User: The target is a type III secretion system (T3SS) SseB-like protein from Micrococcales.

Target sequence: MEGTEIAADDAAFRSDSLASALEAQDTVAVALALRNDGVIVPLLDVEGPVQVRVFRRGDADKYMLLLFSSAATYVTMVPEESDHRVLKYDAATLLEFLQQNVGVLEAVWFDVAGPHAMQAAPEDVIAALELPRAE

Starting minibinder: EKVTIRFFFKDEEDAEEFKDEAEDFREDYDRFTVEIVKPKDSSERGNRVYLLIVTVSLEDYEENEEKFRKLLREQADRYGAYLVFIDRRLER

Predicted complex (target, then binder):
């Protein structure tokens, strides 16, 4: 599993295809970017095993998974923090994480602090990632 | 330890009005802070996101959870925050 401190312009910490899909607000393109490239996942800044950082709506019992097209777009959401940890998940890793946690997630958000934010139901992201090649 | 709550606004005036009302909480809690983070890149007018960040000690949050949950509901509904969430970790 790849994990490291954020490098400002490192290609390992961005997906240009996901960023373009979000700018276009094109859900099909987003699904393709997730399947063919990946997505930036925020991590807790703790010692030991890698842990995904999730967020909760104020009065909700379930969590939101915030995903990003780049480390830079994640940093804009947490501007008061000095250390930022992320990983880039490929499709298989993201699918496994969602399947294991769908019961406690209410939403997935892409690039939530930016001008091209997009919300998705976790089940819809799972379905997109489980699709066989187009028929 | 702190609890961080993030409010997302499309309108700066809405965020400022919320901040003014939230400042009343500072009199009740030693570590209560509220600040607005303005977008660095304003090249896309009309798509700006104003992030309002509230912090409070974990002790104060847990002792007053119902009051903070009410604040979250009322201020988001009243002032047009389109997303409000609390920093949390998924741990098992």
């Amino acid at each position: 599993m790849e994990g490291t401190e954020i490098a400002a312009d490192d290609a390992a910490f961005r997906s240009d295809s996901l960023a373009s899909a979000l700018e276009a607000q094109d859900t099909v393109a987003v699904a393709l970017a997730l399947r063919n490239d990946g997505v930036i996942v925020p991590l807790l800044d703790v010692e030991g095993p890698v842990q995904v950082r999730v967020f909760r709506r104020g009065d909700a019992d379930k969590y939101m998974l915030l995903l990003f097209s780049s480390a830079a777009t994640y940093v804009t959401m947490v501007p008061e923090e000095s250390d930022h940890r992320v990983l880039k998940y490929d499709a298989a890793t993201l699918l496994e994480f969602l399947q294991q946690n769908v019961g406690v997630l209410e939403a997935v958000w892409f690039d939530v602090a930016g001008p091209h934010a997009m919300q998705a139901a976790p089940e819809d992201v799972i379905a997109a990632l489980e699709l066989p090649r187009a028929e | 330890e702190k609890v961080t709550i993030r409010f997302f606004f499309k309108d700066e005036e809405d965020a400022e009005e919320f901040k003014d009302e939230a400042e009343d909480f500072r009199e009740d809690y030693d570590r209560f802070t509220v600040e607005i983070v303005k977008p660095k890149d304003s090249s896309e007018r009309g798509n700006r996101v104003y992030l309002l960040i509230v912090t409070v000690s974990l002790e104060d949050y847990e002792e007053n959870e119902e009051k903070f949950r009410k604040l979250l509901r009322e201020q988001a509904d009243r002032y047009g925050a389109y997303l409000v969430f609390i920093d949390r970790r998924l741990e098992r």

Reply: Every structure and binding outcome here is a computed prediction, with no experimental measurement behind it.

User: Do the binder replacements L83K, R89Y and E91R give the target a stronger partner than the starting design?

Reply: No, a weaker one is predicted, so the starting design remains the incumbent, the best so far. Binder L83 originally rests against target W109 and binder R89 against target L44, while E91 has no stable partner. The variant cannot be placed reliably. A charge beside the tryptophan may be unwelcome, but no replacement is isolated.

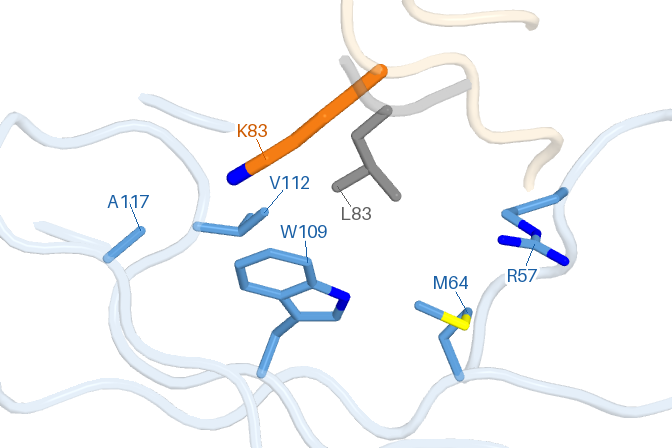
L83K is shown near target M64, W109 and V112, with the old side chain gray, the new one orange and target residues blue. Here and below, any dashes link polar atoms that lie close in one sampled model; only those that persist from model to model count as bonds in the text.

User: Is I53E with R89K neutral as far as binding goes?

Reply: No, it's predicted to be detrimental. Binder I53 lies against target P79 and E80, so a glutamate there might be repelled, and R89K alters the residue touching target L44. With no dependable pose, the cause stays open.

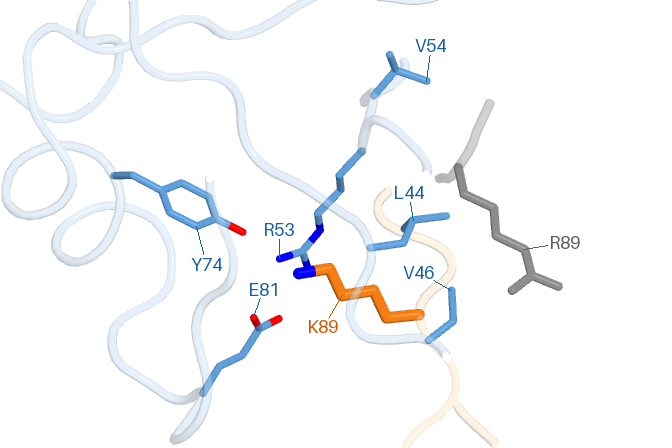
R89K is shown near target L44, V46 and R53, with the variant overlaid on the incumbent's pose.

User: What are I53V and L90Y together likely to do to binding?

Reply: Likely nothing, so the incumbent stays. The shorter valine loses target P79 and only grazes E80, while the tyrosine gives up leucine's packing on target V54, Y63 and F97. The contacts don't explain why these losses are tolerated.

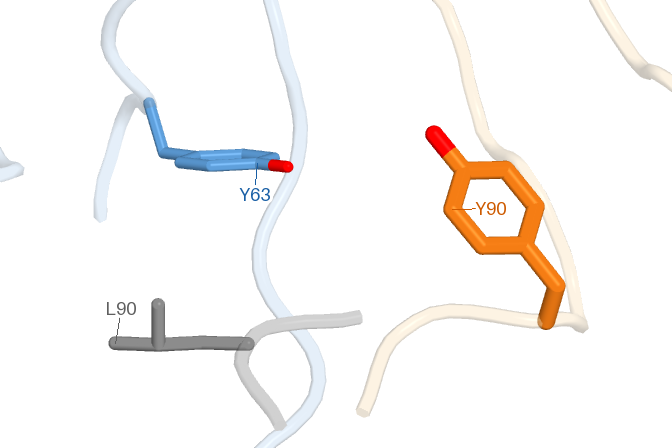
L90Y is shown near target Y63, with the old binder overlaid on the new pose.

User: Could you check whether L51Y makes a stronger partner than the incumbent?

Reply: It makes a weaker one in the predictions. L51, on the binder's third strand, sits against target M77 and P79. The variant's placement is uncertain, but tyrosine may be too bulky or polar for that nonpolar patch.

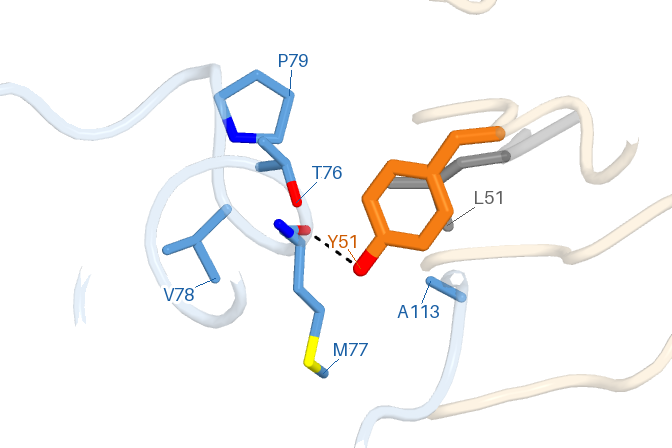
L51Y appears beside target T76, M77 and P79.

User: Is R6D with F85I a neutral change?

Reply: No, it's computed to be detrimental. Binder R6 forms salt bridges with target E80 and E81 and a hydrogen bond to the M77 backbone, while binder F85 meets target F55, M64 and L66. No reliable pose emerges. Aspartate could repel the glutamates, though F85I may also contribute.

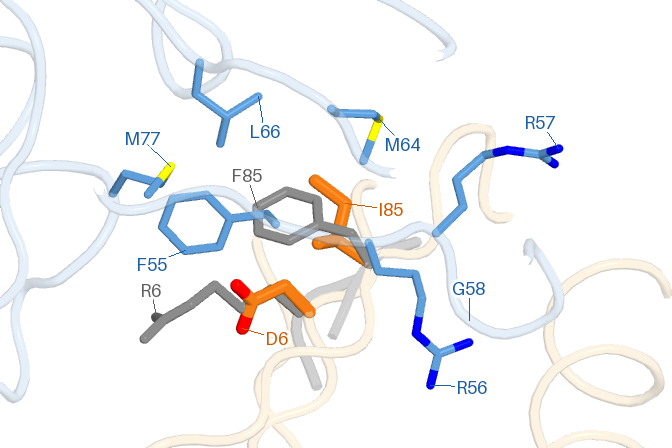
F85I and R6D are shown with target F55, M64 and M77, with the variant overlaid on the incumbent's pose.

User: What's F85V likely to do to binding?

Reply: Likely enhance it, and this variant becomes the incumbent. On the binder's fourth strand, valine keeps target F55 and M64 but lets go of L66, and binder Y82 gains packing on target W109. A smaller side chain that suits strands may let this segment settle better.

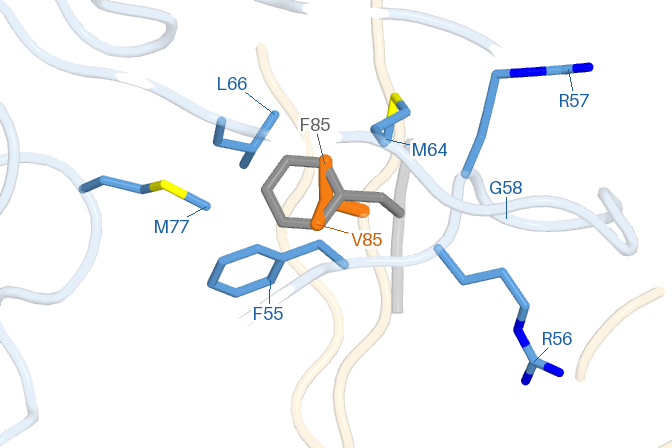
F85V appears among target F55, M64 and L66.

User: Do V49F and L83I give the target a stronger partner?

Reply: No, a far weaker one is predicted. In the incumbent, binder V49 touches target A113 and G114, and binder L83 nestles among target R57, M64, W109 and V112. Extra bulk or different branching could spoil either fit, but there is no trustworthy pose to show which.

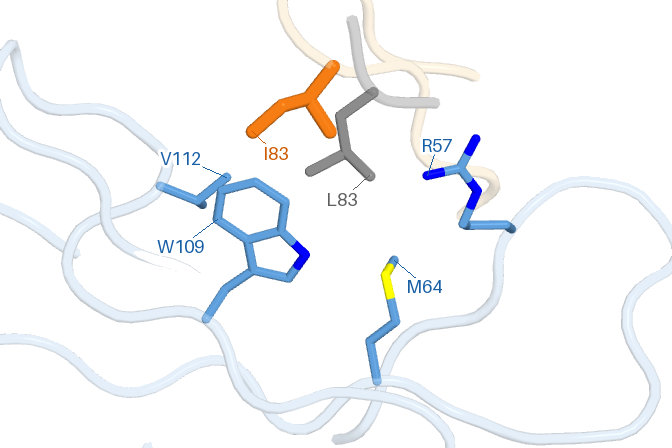
L83I is drawn with target R57, M64, W109 and V112.

User: Is T4M neutral for binding?

Reply: No, it's modelled as detrimental. T4, on the binder's first strand, only brushes target E80. Methionine packs against that residue, and binder R6 gains contact with target V78, so the contacts don't account for the decline.

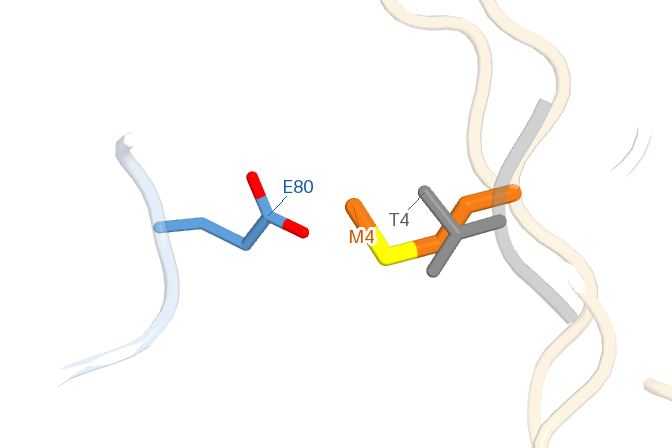
T4M is shown beside target E80.

User: What's L83F likely to do?

Reply: Likely diminish binding. The variant has no convincing placement, but this replacement stands alone, which suggests that the hollow formed by target R57, M64, W109 and V112 accommodates leucine better than a larger, rigid ring.

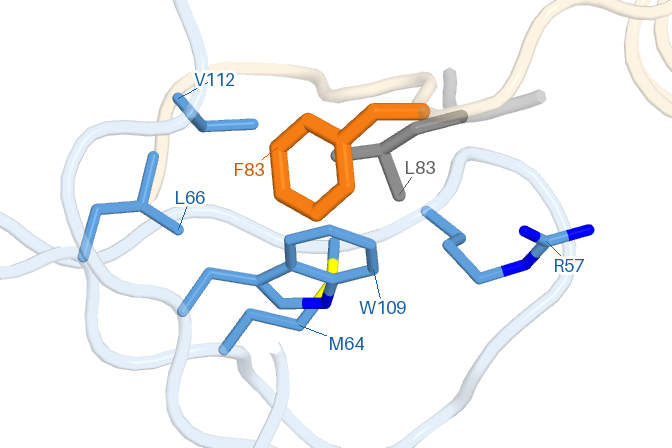
L83F appears among target R57, M64, W109 and V112.

User: Could you check whether R88A makes a stronger partner than the incumbent?

Reply: It does in the predictions, and it is carried forward. Binder R88, just past the fourth strand, has no steady contact in the incumbent. Alanine restores the starting design's backbone hydrogen bond with target V54 and fits against V54, F55, R56 and Y63. Binder R89 gains a backbone hydrogen bond to target Y63, and binder L90 regains target V54 and Y63. A small, uncharged residue probably lets this loop lie closer.

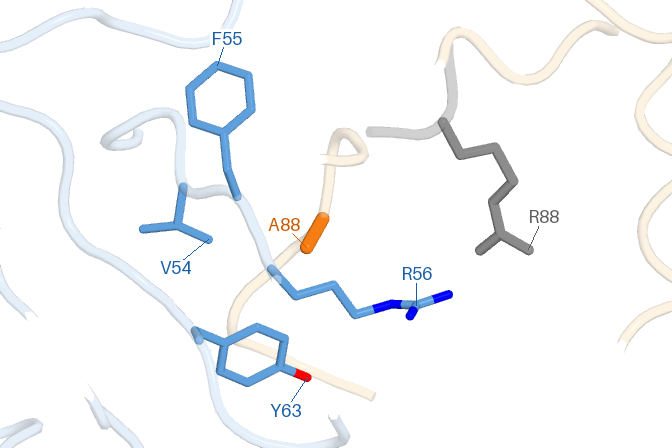
R88A is shown with target V54, F55, R56 and Y63, with the old binder overlaid on the new pose.

User: Is R69Q with Y82F a neutral change?

Reply: No, it's predicted to be beneficial, and both join the incumbent. R69, on the binder's second helix, forms a salt bridge with target D61 but sits near the positive target R56. Glutamine drops both charge interactions, keeps its packing and hydrogen bond at target D59, and adds G58. Binder F82 retains target W109 but loses tyrosine's hydrogen bond to the V112 backbone. Elsewhere, binder V49 loses target G114 and binder V85 loses target M64. Relief of repulsion may outweigh these losses, though neither replacement is tested alone.

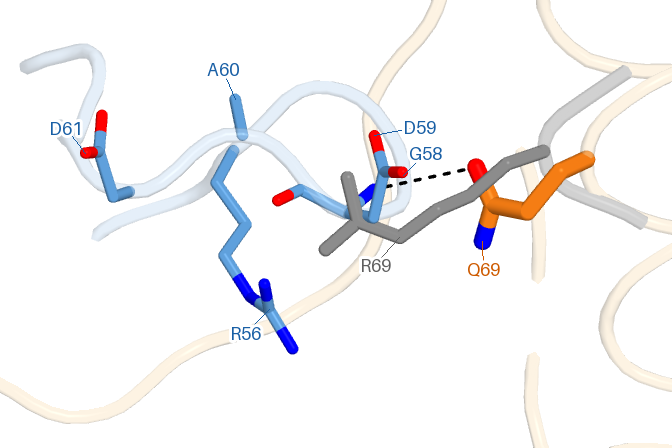
R69Q is drawn near target R56, G58, D59 and D61.

User: What's R73E likely to do to binding?

Reply: Likely nothing, and it is not kept. Binder R73 forms a salt bridge with target D59 and a hydrogen bond to the target R57 backbone. Glutamate loses both and puts like charges together, so these interactions seem to matter little.

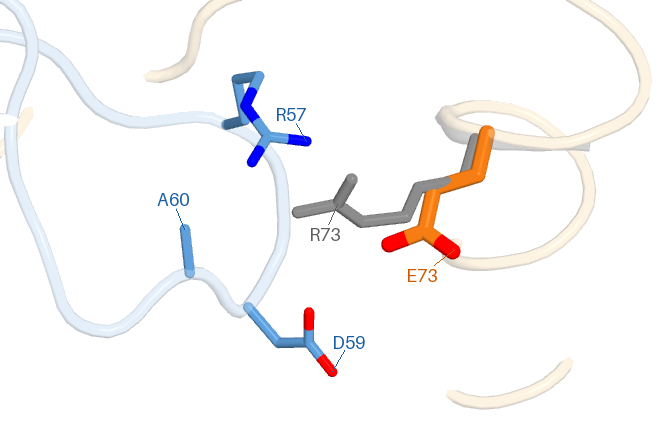
R73E appears near target R57, D59 and A60.

User: Do R45K and V49W give the target a stronger partner?

Reply: No, a much weaker one is expected. Binder position 45 has no stable contact either way. Tryptophan keeps valine's contact with target A113, reaches T76 and hydrogen bonds to the A113 and G114 backbone, while binder R6 loses target V78. The added contacts don't explain the drop. Bulk at 49 may be costly, as the V49F variant also suggests, but neither variant isolates it.

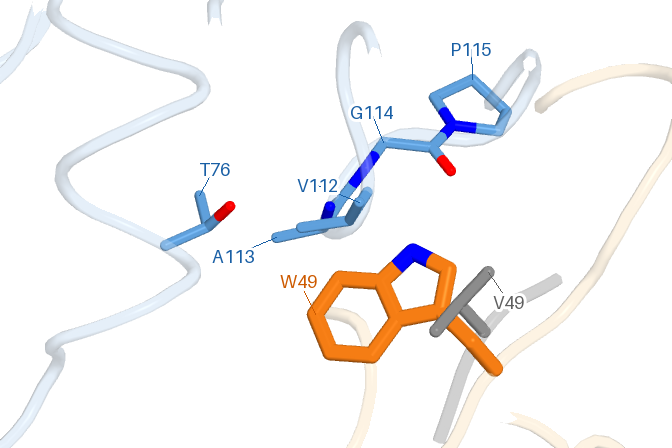
V49W is shown with target T76, A113 and G114.

User: Is V37Y neutral as far as binding goes?

Reply: Yes, it's predicted to be neutral, so the incumbent stands. On the binder's second strand, tyrosine extends valine's contact with target P79 to E80, which binder I53 now also touches. The extra packing brings no evident benefit.

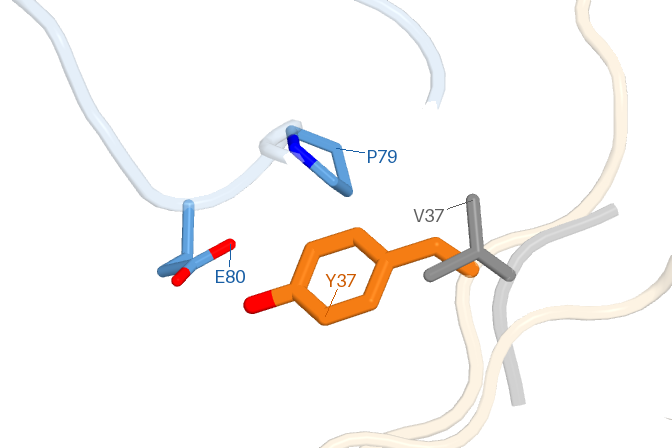
V37Y appears beside target P79 and E80.

User: What are V37Y, K40P and L90F together likely to do?

Reply: Likely enhance binding, and all three are carried forward. Binder Y37 again covers target P79 and E80. Proline meets target T76, where lysine had no lasting contact. Phenylalanine keeps leucine's hold on target V54, Y63 and F97 and adds V104. Binder E91 gains a backbone hydrogen bond to target Y63, while binder R6 loses packing on target M77 and V78. Since V37Y alone looks neutral, the gain plausibly involves K40P, L90F or the combination.

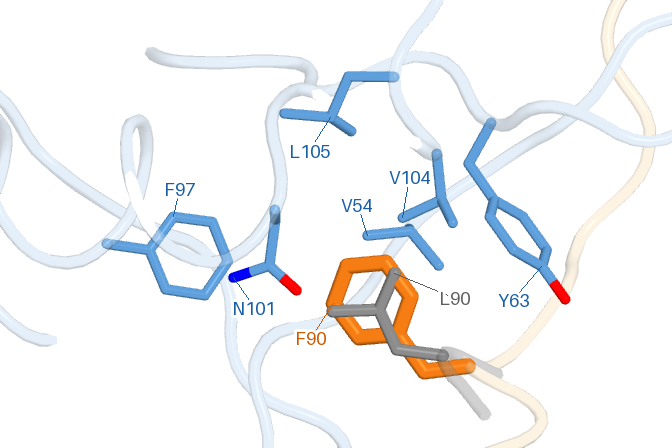
L90F is drawn among target V54, Y63, F97 and V104.

User: Could you check whether R92Q makes a stronger partner than the incumbent?

Reply: It is computed to make an equivalent one and is not kept. The binder's last residue goes from no stable contact to touching target V104, and binder F90 adds target N101. Such contacts at the chain's end may contribute little.

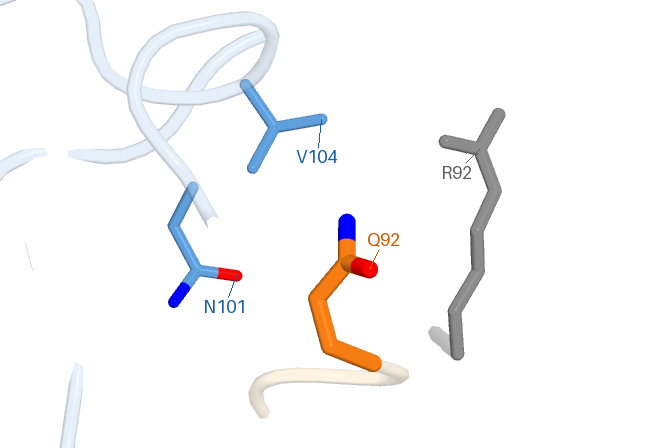
R92Q is shown near target N101 and V104.

User: Is E91I a neutral change?

Reply: No, it's predicted to be detrimental. Isoleucine trades the backbone hydrogen bond to target Y63 for packing on target V52, V54, F97 and N101. Meanwhile, binder E44, L83 and R89 lose target P115, V112 and L44, respectively. The new hydrophobic contact may come at the expense of the wider fit.

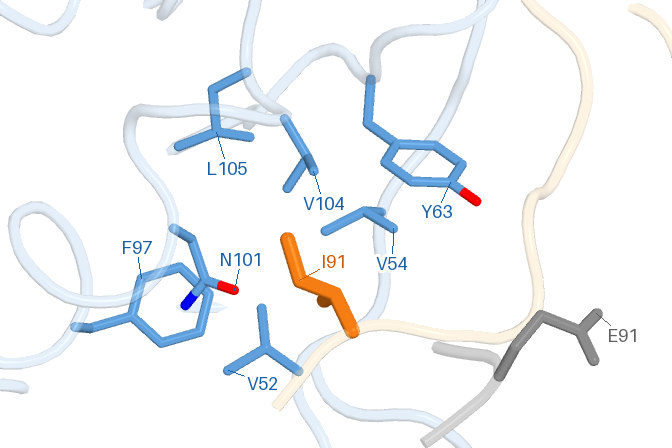
E91I is shown with target V52, V54, F97 and N101, with the old binder overlaid on the new pose.

User: What are G46E, L51R and E91I likely to do to binding?

Reply: Likely diminish it greatly. Binder position 46 has no steady partner before or after. Arginine abandons leucine's packing on target M77 and P79 to touch T76 and hydrogen bond to its backbone. Isoleucine again swaps target Y63 for V54, F97 and N101. Binder F8, E44 and I53 lose target A113, P115 and P79, respectively, although binder R6 regains target V78. A charge at 51 may compound the cost of E91I, but G46E cannot be excluded.

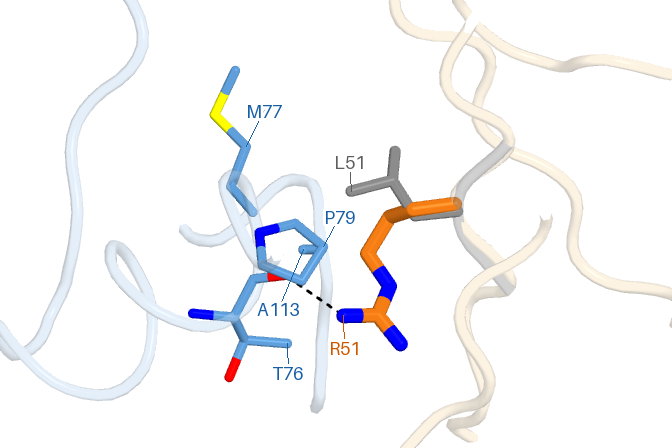
L51R appears near target T76, M77 and P79.

User: Does F90D give the target a stronger partner?

Reply: No, a far weaker one is predicted. Aspartate loses the ring's contacts with target V54, Y63, F97 and V104, and the binder adopts a different pose. The L90Y variant loses contact here without a penalty, so placing a charge at this hydrophobic patch may matter beyond the lost packing.

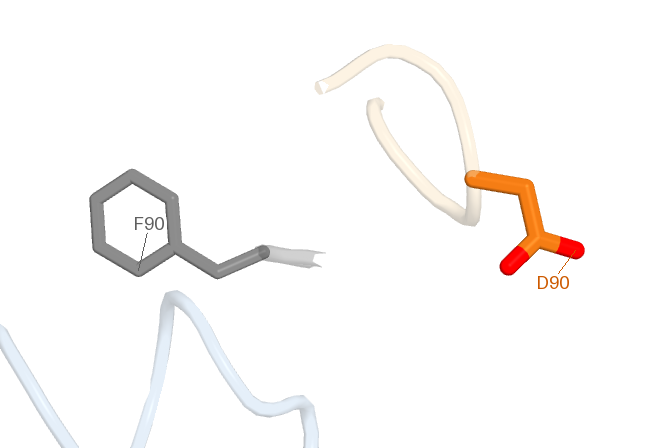
F90D is shown with the old binder overlaid on the new pose and no target residue near enough to draw.

User: Which design is best overall?

Reply: The incumbent carrying V37Y, K40P, R69Q, Y82F, F85V, R88A and L90F. It is predicted to bind far better than the start, with a confidently modelled interface.

Final sequence: EKVTIRFFFKDEEDAEEFKDEAEDFREDYDRFTVEIYKPPDSSERGNRVYLLIVTVSLEDYEENEEKFQKLLREQADRYGAFLVVIDARFER

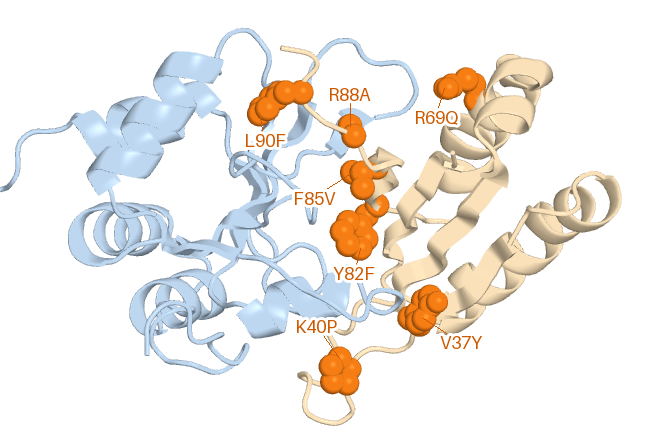
The final complex shows the target in pale blue and the binder in pale orange, with side chains that differ from the start as orange spheres.

User: What does this target want from a binder?

Reply: The predictions favor a strand and loop lying close along target V54 to R56, held by backbone hydrogen bonds from binder I86 and A88. Along this binder segment, they prefer leucine at 83 against target M64, W109 and V112, a compact valine at 85 against target F55, and a small alanine at 88. A hydrophobic residue such as phenylalanine at 90 suits target V54, Y63, F97 and V104.

Elsewhere, they favor binder L51 against target M77 and P79. Combined replacements give less certain support to binder R6 near target E80 and E81, a small binder V49 against target A113, and an uncharged binder Q69 near target R56.

They disfavor aspartate at binder position 90, phenylalanine at 83, tyrosine and perhaps arginine at 51, and probably large rings at 49. Extra contact alone is a poor guide, since T4M and E91I both add local packing yet weaken predicted binding.